The target was a PBS lyase from Methanospirillum. Its binding site was a largely helical surface, with aromatic side chains set among charged ones.

Target sequence: MNSHSTNKIAVLIKELYHPNKECRAKTVQKVVKYGNEAVEPLLSLLHDPDWRIRYRAAEALGLIRSIEPVQELIQACNDEKDHVRYMAAKSLGIIRDARAVQTLIHMLNDEHQYTRGIAATGLALIGDSTAKREIEAALARETDQTVKEKMIQSLKTLNGE

Starting minibinder, 84 residues: DALLDDFFLFVDPDEYMDFLDDLDDEPETESDRALRRARRRLRRARGGSRRRQRRARLEFAAAYVRAYFGDEELLEALRRALRR

Here is the predicted structure of the unmutated complex.
């Protein structure tokens, strides 16, 4: 990482705190273009006291698609804020690293319905067929119709349908 | 269609509109209203023709990219697809 990239990334990191949501979302896309050079600064943001910043850091890390932050994203799946857990799970599915499988299986029981759904989607994206029985068990317990549909689709994907 | 399938791998309109767009106290913008209209078209198109479904998906993707990506080439490609 050279000093020009470091300075530009630092400016973009500060812009993630912008009060305008469209600005923050566009800034994530700009940070993602730096690829692996942005990973270390974003890892620091996963510990920010503001959950909105932790959320955006998890999002950016997933979009970069580097396996480097996988362990930190696994830790973020235990965040107190449901939005952060959701985004960490989604990003792990996007990265598609098998280290996330057991964490995503656990998140099939998350208290938030969208997090349960994205966990199933993430398992299907990773493609580890050992998760199939766990998704089936979660489907039998699931009460949210939209999440049931995601679990059914995830099973179809794992079955090659 | 591959471009559109790839986009919707990363953006679920219902999860976004119902869970994820609530990240600040900012007043509703024109982009927010455009996205809400596009989501309604997606929901109405679920029982419709493949062409109607494809158009609704393109409209949502274009509204989202205009608001949040800042990628003029992608936006123009989506707009060209809508004109066909």
């Amino acid at each position: 990482m050279n000093s020009h990239s470091t300075n530009k990334i630092a400016v973009l990191i500060k812009e993630l705190y912008h009060p305008n949501k469209e600005c923050r979302a566009k800034t994530v896309q700009k940070v993602v273009k730096y690829g692996n050079e942005a990973v270390e600064p974003l890892l620091s943001l996963l510990h920010d006291p503001d959950w909105r910043i932790r959320y955006r850091a998890a999002e950016a890390l997933g979009l970069i698609r580097s396996i480097e932050p996988v362990q930190e994203l696994i830790q973020a799946c235990n965040d107190e804020k449901d939005h952060v857990r959701y985004m960490a799970a989604k990003s792990l599915g996007i990265i598609r690293d098998a280290r996330a499988v057991q964490t995503l299986i656990h998140m099939l029981n998350d208290e938030h319905q969208y997090t349960r759904g994205i966990a199933a989607t993430g398992l299907a994206l990773i493609g580890d067929s050992t998760a199939k029985r766990e998704i089936e068990a979660a489907l039998a317990r699931e009460t949210d119709q939209t999440v049931k549909e995601k679990m059914i689709q995830s099973l179809k994907t794992l079955n090659g349908e | 269609d591959a471009l559109l399938d790839d986009f919707f791998l990363f953006v679920d309109p219902d999860e976004y509109m119902d869970f994820l767009d609530d990240l600040d106290d900012e007043p509703e913008t024109e982009s927010d209203r455009a996205l809400r209209r596009a989501r309604r078209r997606l929901r109405r198109a679920r029982g419709g023709s493949r062409r109607r479904q494809r158009r609704a998906r393109l409209e949502f993707a274009a509204a989202y990219v205009r608001a949040y990506f800042g990628d003029e080439e992608l936006l123009e490609a989506l707009r060209r697809a809508l004109r066909r």

All structures and binding outcomes here were computed, and none was measured. Each variant was built on the current lead, initially the starting design, and compared with it. Replaced residues belong to the binder, and the partners they touch belong to the target.

The first variant combined Phe10His, Phe19Met and Glu26Pro. Phe10 had touched Lys90 and Ile94, Phe19 had nestled among Asp82, His83, Tyr86, His112 and Tyr114, and Glu26 had met Asn20 and Lys21. Adding these replacements was predicted to make binding much weaker. No reliable pose emerged, so the loss could not be traced to any one of them.

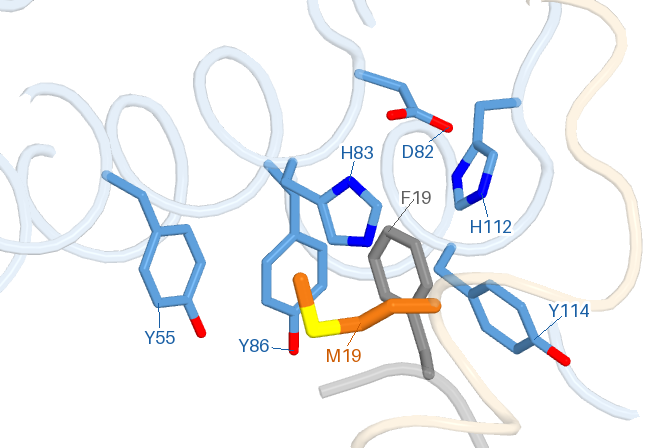
Phe19Met beside target residues including His83, Tyr86 and Tyr114, with the old side chain gray, the new one orange and the target's residues blue. Throughout, dashed lines are the polar contacts of just the one model drawn; some don't hold up in repeat predictions, and the text doesn't count them.

Glu15Pro, Glu26Lys and Ser31Arg came next. Glu15 had engaged Tyr86, Tyr114 and Lys150, Glu26 had hydrogen-bonded to the Lys21 backbone, and Ser31 to the target's Glu22. The modelled hold on the target became far looser, and the binder could not be placed reliably. Proline may have disturbed the second helix, or the added positive charges may have been repelled near Lys21 and Arg24.

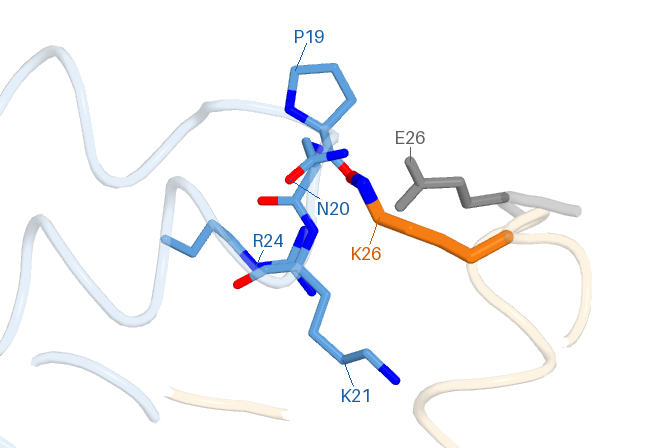
Glu26Lys with target residues Pro19, Asn20, Lys21 and Arg24.

Asp32Glu lengthened a third-helix side chain that had formed a salt bridge with Lys21. Predicted affinity was lower, and the pose was uncertain. Since the charge was preserved, the bridge may have depended on aspartate's shorter reach.

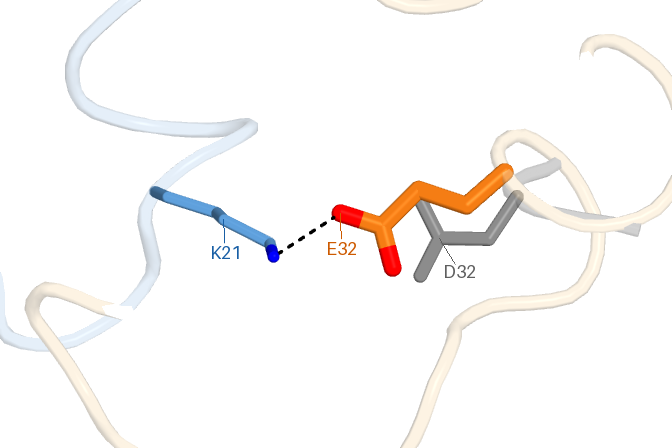
Asp32Glu with the target's Lys21.

Asp22Gln removed a charge from a second-helix position that had no consistent partner. This variant seemed, by prediction, to bind about as strongly as the current lead. Glutamine found no lasting contact either, and the replacement was not kept.

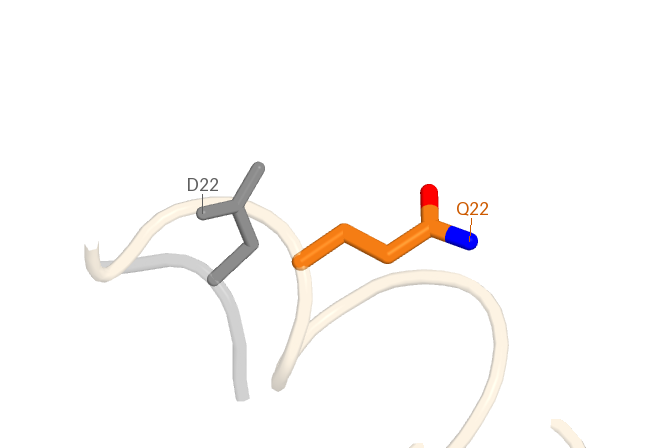
Asp22Gln, with no target residue near enough to be drawn.

Asp18Trp replaced a small acid in the second helix that had rested against Tyr114. Under this variant, the computed interaction was strongly favoured, and it became the current lead. Trp18 lay against Asp82, His83, Tyr86, His112 and Tyr114 and hydrogen-bonded to His112. The pose shifted, bringing binder Phe19 onto Trp51 and Tyr55, while binder Glu15 lost its bonds to Tyr86 and Lys150. The broad indole probably covered this aromatic patch as aspartate could not.

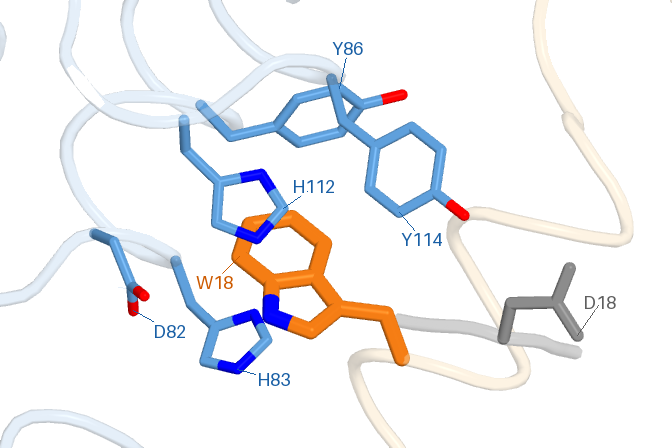
Asp18Trp with target residues Asp82, His83, Tyr86, His112 and Tyr114.

Asp22Phe was paired with Leu23Ile. In the shifted pose, Asp22 had a salt bridge to Lys81 and a hydrogen bond to His83, though it sat near the like-charged Asp82. Leu23 had touched Lys21, Trp51 and Arg52. With both replacements, the binder was expected to bind more loosely. Phe22 merely leaned on His83, and Ile23 reached only Lys21. Lost polar bonds, poorer packing or both could have been responsible.

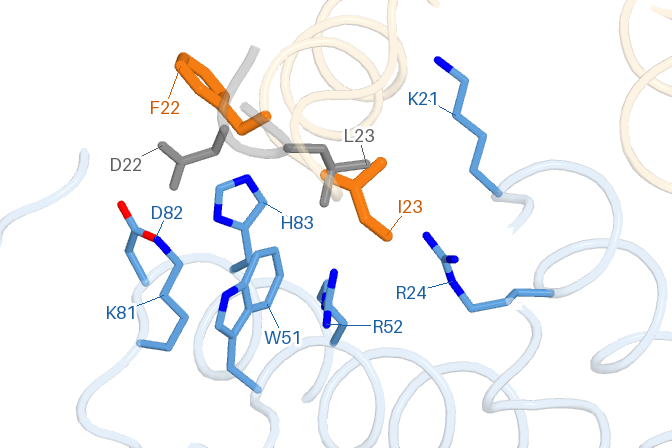
Asp22Phe and Leu23Ile with target residues including Lys21, Trp51, Arg52, Lys81 and His83.

Another variant carried Glu15Asp, Asp22Thr and Arg66Lys. Glu15 had lain against Tyr86 and Tyr114, Asp22 had bonded to Lys81 and His83, and Arg66 had grazed Lys26. Adding them made little difference to predicted binding, so the lead stood. Asp15 bonded to Tyr86 and Lys150, Thr22 kept a hydrogen bond to His83 and touched Trp51, and Lys66 stayed peripheral. The Lys81 salt bridge appeared dispensable, at least in this combination.

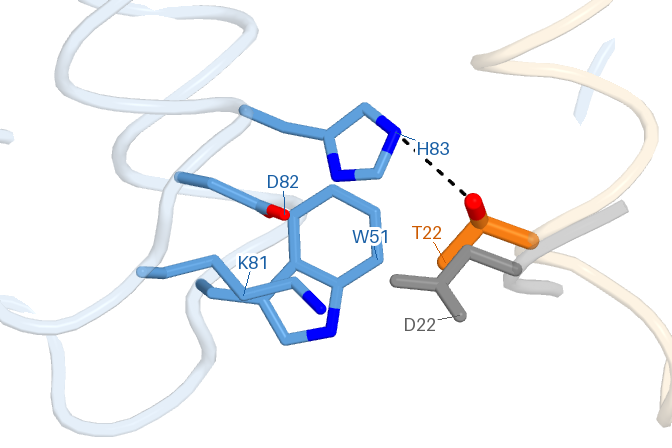
Asp22Thr with target residues Trp51, Lys81, Asp82 and His83.

Leu23Thr and Ala67Lys altered the loop leucine against Lys21, Trp51 and Arg52, and a fourth-helix alanine that had brushed the target's Glu22 and Lys26. The predicted hold was much looser, with no dependable pose. Threonine offered less nonpolar surface and lysine put positive charge near Lys26, so either might have hurt.

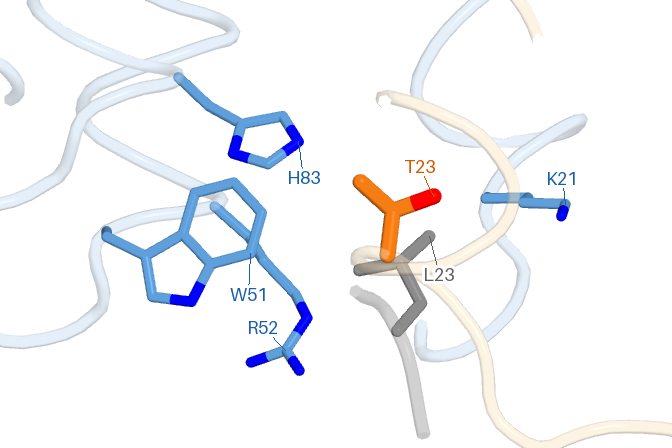
Leu23Thr with target residues Lys21, Trp51, Arg52 and His83.

Glu15Leu put a nonpolar side chain where glutamate had lain against Tyr86 and Tyr114. Computed affinity was far lower. Leu15 touched the same tyrosines, while binder Asp14 lost Tyr114 and binder Pro27 lost its backbone bond to Lys21. These contacts did not readily explain so large a drop, though the position may have needed a polar group.

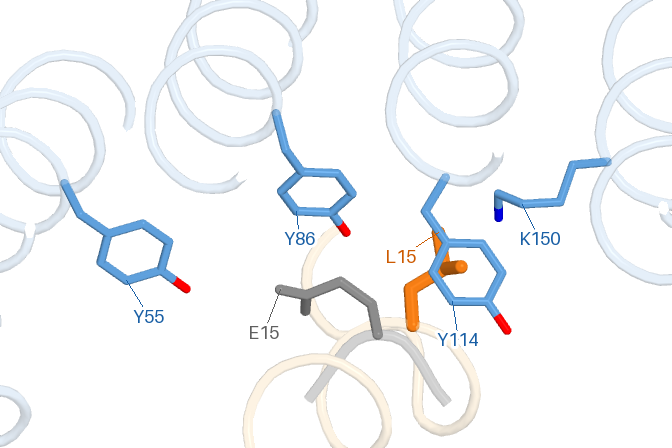
Glu15Leu with target residues Tyr55, Tyr86, Tyr114 and Lys150.

Glu26Asp shortened a loop residue that had touched Lys21 and formed salt bridges with Arg24 and Arg52. The variant appeared to bind less strongly in the model. Asp26 still touched Lys21 but bridged to neither arginine, suggesting that the charge needed glutamate's length to reach them.

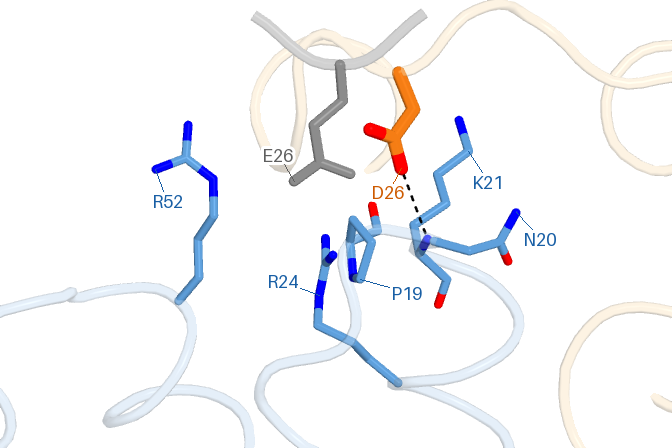
Glu26Asp with target residues Pro19, Asn20, Lys21, Arg24 and Arg52.

Trp18Asn exchanged the indole spanning Asp82, His83, Tyr86, His112 and Tyr114 for a small amide. The predicted interaction was strongly disfavoured. Asn18 retained only Tyr114, now with a hydrogen bond. The pose shifted, and binder Asp22 lost its bonds to Lys81 and His83. Together with the aspartate result, this suggested that a large ring at position 18 anchored the helix.

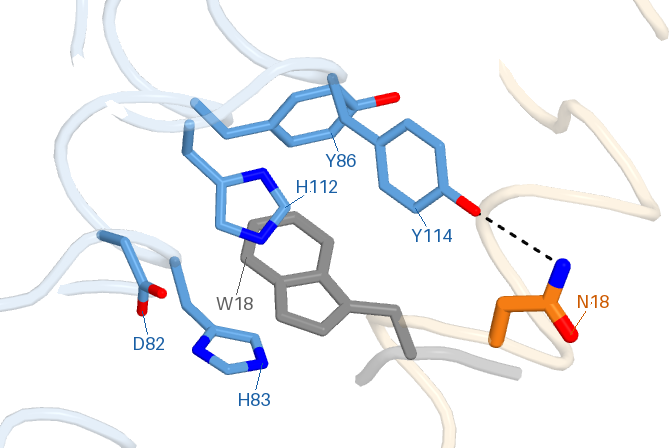
Trp18Asn with target residues Asp82, His83, Tyr86, His112 and Tyr114.

Asp32Leu and Tyr68His changed the acid paired with Lys21 and a fourth-helix ring lying over the target's Glu22 and Ala25. With these in place, the binder was modelled as binding more loosely. Leu32 touched Lys21 without a salt bridge, and His68 kept only Ala25. Both losses were plausible causes, and the variant did not separate them.

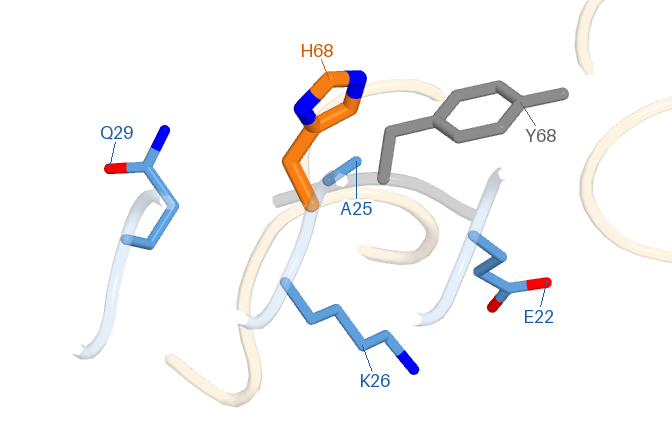
Tyr68His with target residues Glu22, Ala25, Lys26 and Gln29.

Glu15Tyr and Arg66Glu replaced the glutamate against Tyr86 and Tyr114 and the arginine at the fringe of Lys26. Adding them was predicted to tighten binding, and this variant became the current lead. Tyr15 kept both tyrosines and reached His83 with a hydrogen bond, while Glu66 made a backbone hydrogen bond to Lys26. Binder Trp18 gave up Tyr86 and its hydrogen bond to His112. Unlike leucine, tyrosine offered both packing and a polar tip, but reversing the charge near Lys26 may also have helped.

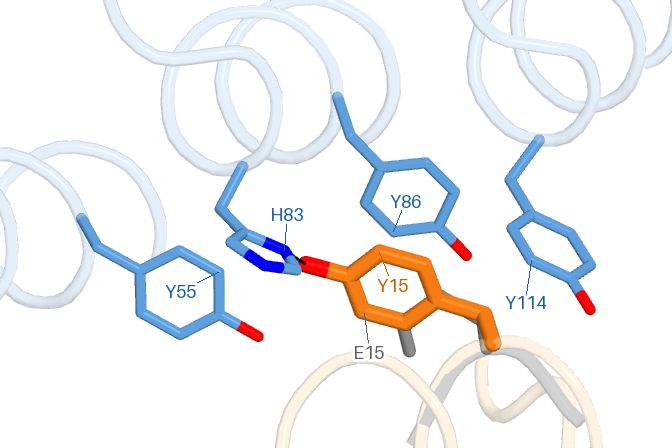
Glu15Tyr with target residues Tyr55, His83, Tyr86 and Tyr114.

Phe10Leu and Phe19Glu followed. Phe10 had rested on Lys90, Ile94 and Leu125, and Phe19 on Trp51, Tyr55 and His83. The computed hold was looser. Leu10 kept a backbone bond to Lys90 but packed against the target's Leu63 instead, and Glu19 bonded to Tyr55, Tyr86 and Lys90. The new polar bonds apparently did not repay the lost ring packing.

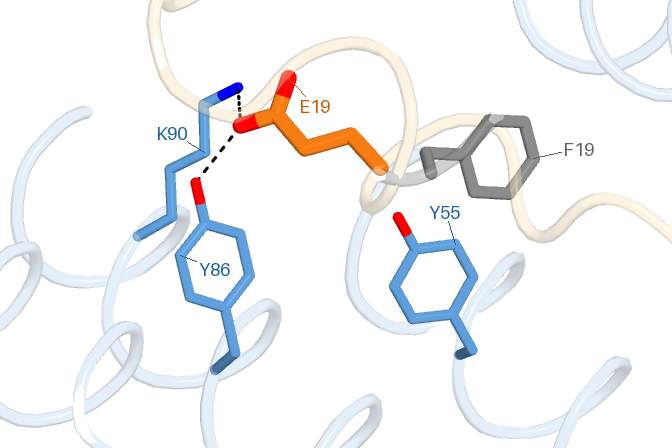
Phe19Glu with target residues Tyr55, Tyr86 and Lys90, the old binder laid onto the new pose.

Pro27Trp and Tyr68Phe changed a loop proline whose backbone had bonded to Lys21 and the tyrosine over the target's Glu22 and Ala25. Predicted affinity was much lower. Trp27 found no stable partner, Phe68 moved to Lys21 and Arg56, and binder Glu26 lost its bridge to Arg52. Proline may have held the loop in shape, although the missing tyrosine hydroxyl could also have mattered.

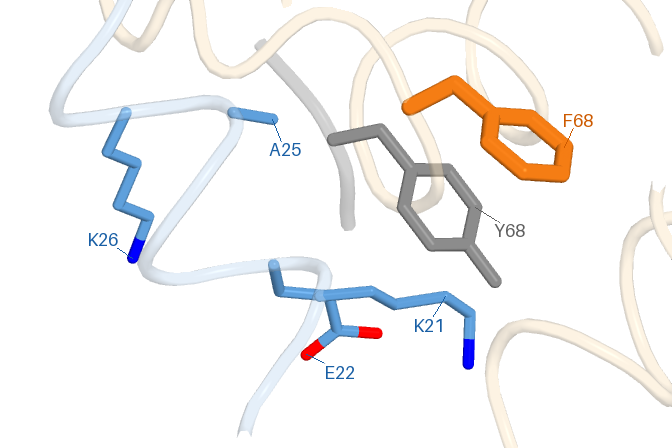
Tyr68Phe with target residues Lys21, Glu22, Ala25 and Lys26.

Val11Phe, Ala63Leu and Phe69Ser were tried together. Val11 had skimmed Lys90, Ala63 had no regular partner, and Phe69 had rested on Gln29. The variant seemed to bind more strongly in the prediction and became the current lead. Phe11 made a backbone hydrogen bond to Lys150, binder Leu63 stayed off the interface, and Ser69 made only glancing contacts. Binder Phe10 gained Ile118 and Thr121, so better seating of the first helix was a possible reason, though no single replacement could be credited.

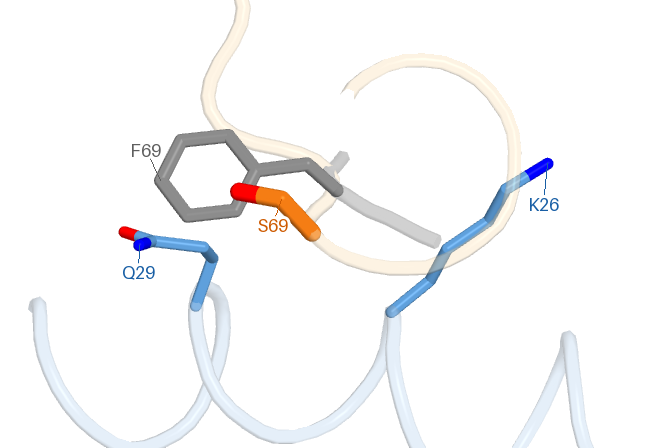
Phe69Ser with target residues Lys26 and Gln29.

Phe19Leu, Leu23Tyr and Thr29Ser changed the ring against Trp51, Tyr55 and His83, the leucine against Lys21, Trp51 and Arg52, and a threonine hydrogen-bonded to the target's Glu22. The modelled interaction was essentially unaffected, and the lead was retained. Each new residue kept the same partners, suggesting some freedom provided that nonpolar bulk at 19 and 23 and a hydroxyl at 29 survived.

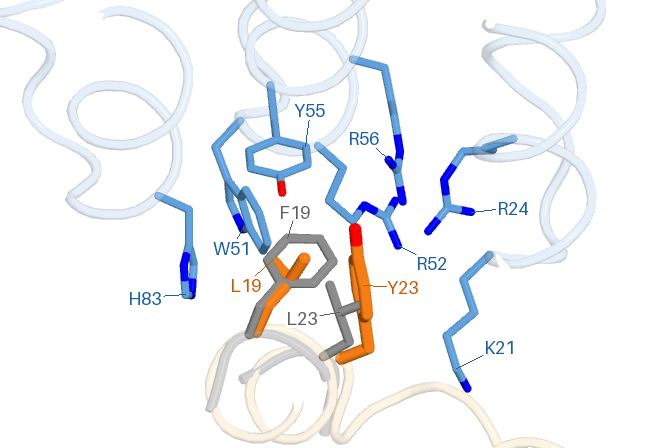
Leu23Tyr and Phe19Leu with target residues including Lys21, Trp51, Arg52, Tyr55 and His83.

Leu9Val and Asp22Glu altered a leucine at the edge of Thr121, Leu125 and Lys150, and the acid bonded to Lys81 and His83. With both, the binder was predicted to bind much as before, and neither was kept. Val9 touched Leu125, while binder Glu22 held the Lys81 bridge and traded the His83 hydrogen bond for contact with Trp51. Small gains and losses may have cancelled.

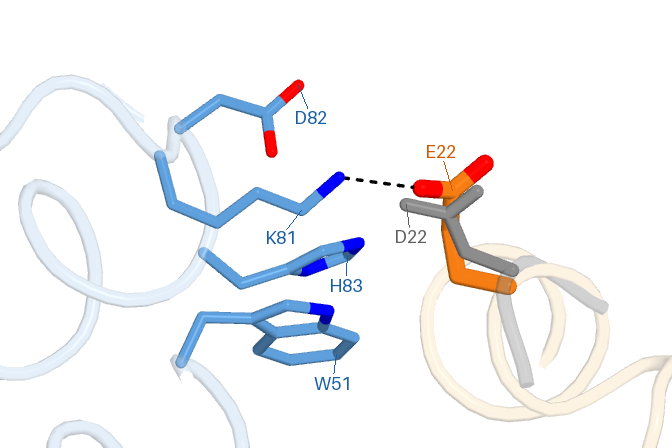
Asp22Glu with target residues Trp51, Lys81, Asp82 and His83.

The best design overall carried Val11Phe, Glu15Tyr, Asp18Trp, Ala63Leu, Arg66Glu and Phe69Ser. It had a confidently modelled interface and was predicted to bind far better than the starting design.

Final sequence: DALLDDFFLFFDPDYYMWFLDDLDDEPETESDRALRRARRRLRRARGGSRRRQRRARLEFAALYVEAYSGDEELLEALRRALRR

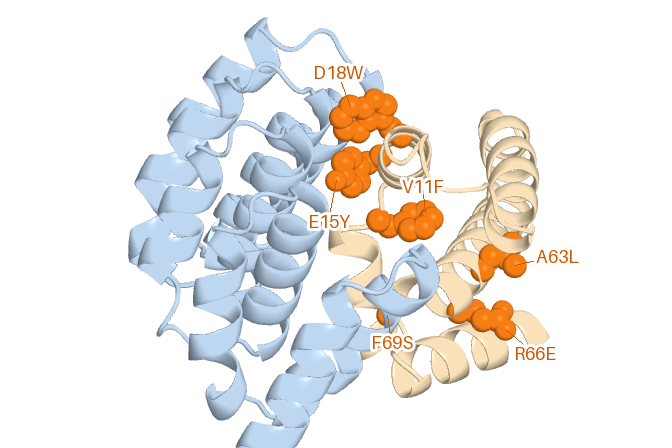
The whole final complex, with the target pale blue, the binder pale orange and the side chains that differ from the start shown as orange spheres.

The predictions favoured, above all, a large aromatic side chain at binder position 18, where tryptophan covered the target's Asp82, His83, His112 and Tyr114. Beside it, position 15 suited a side chain that could both pack and hydrogen-bond, such as tyrosine. The better designs kept nonpolar bulk at 19 and 23 around Trp51, and phenylalanine at 10 near Ile94 and Leu125, although these positions were only tested in combinations.

The target's basic patch favoured acids of the proper length: glutamate at 26 for Arg24 and Arg52, and aspartate at 32 for Lys21. Binder Pro27, Tyr68 and the hydroxyls at 29 and 31 seemed worth preserving, while position 22 accepted several polar residues. The predictions argued against a small polar residue at 18, leucine at 15 and swapping the acid lengths at 26 or 32. More tentatively, they discouraged proline in the second helix and added positive charge facing Lys21, Arg24 or Lys26.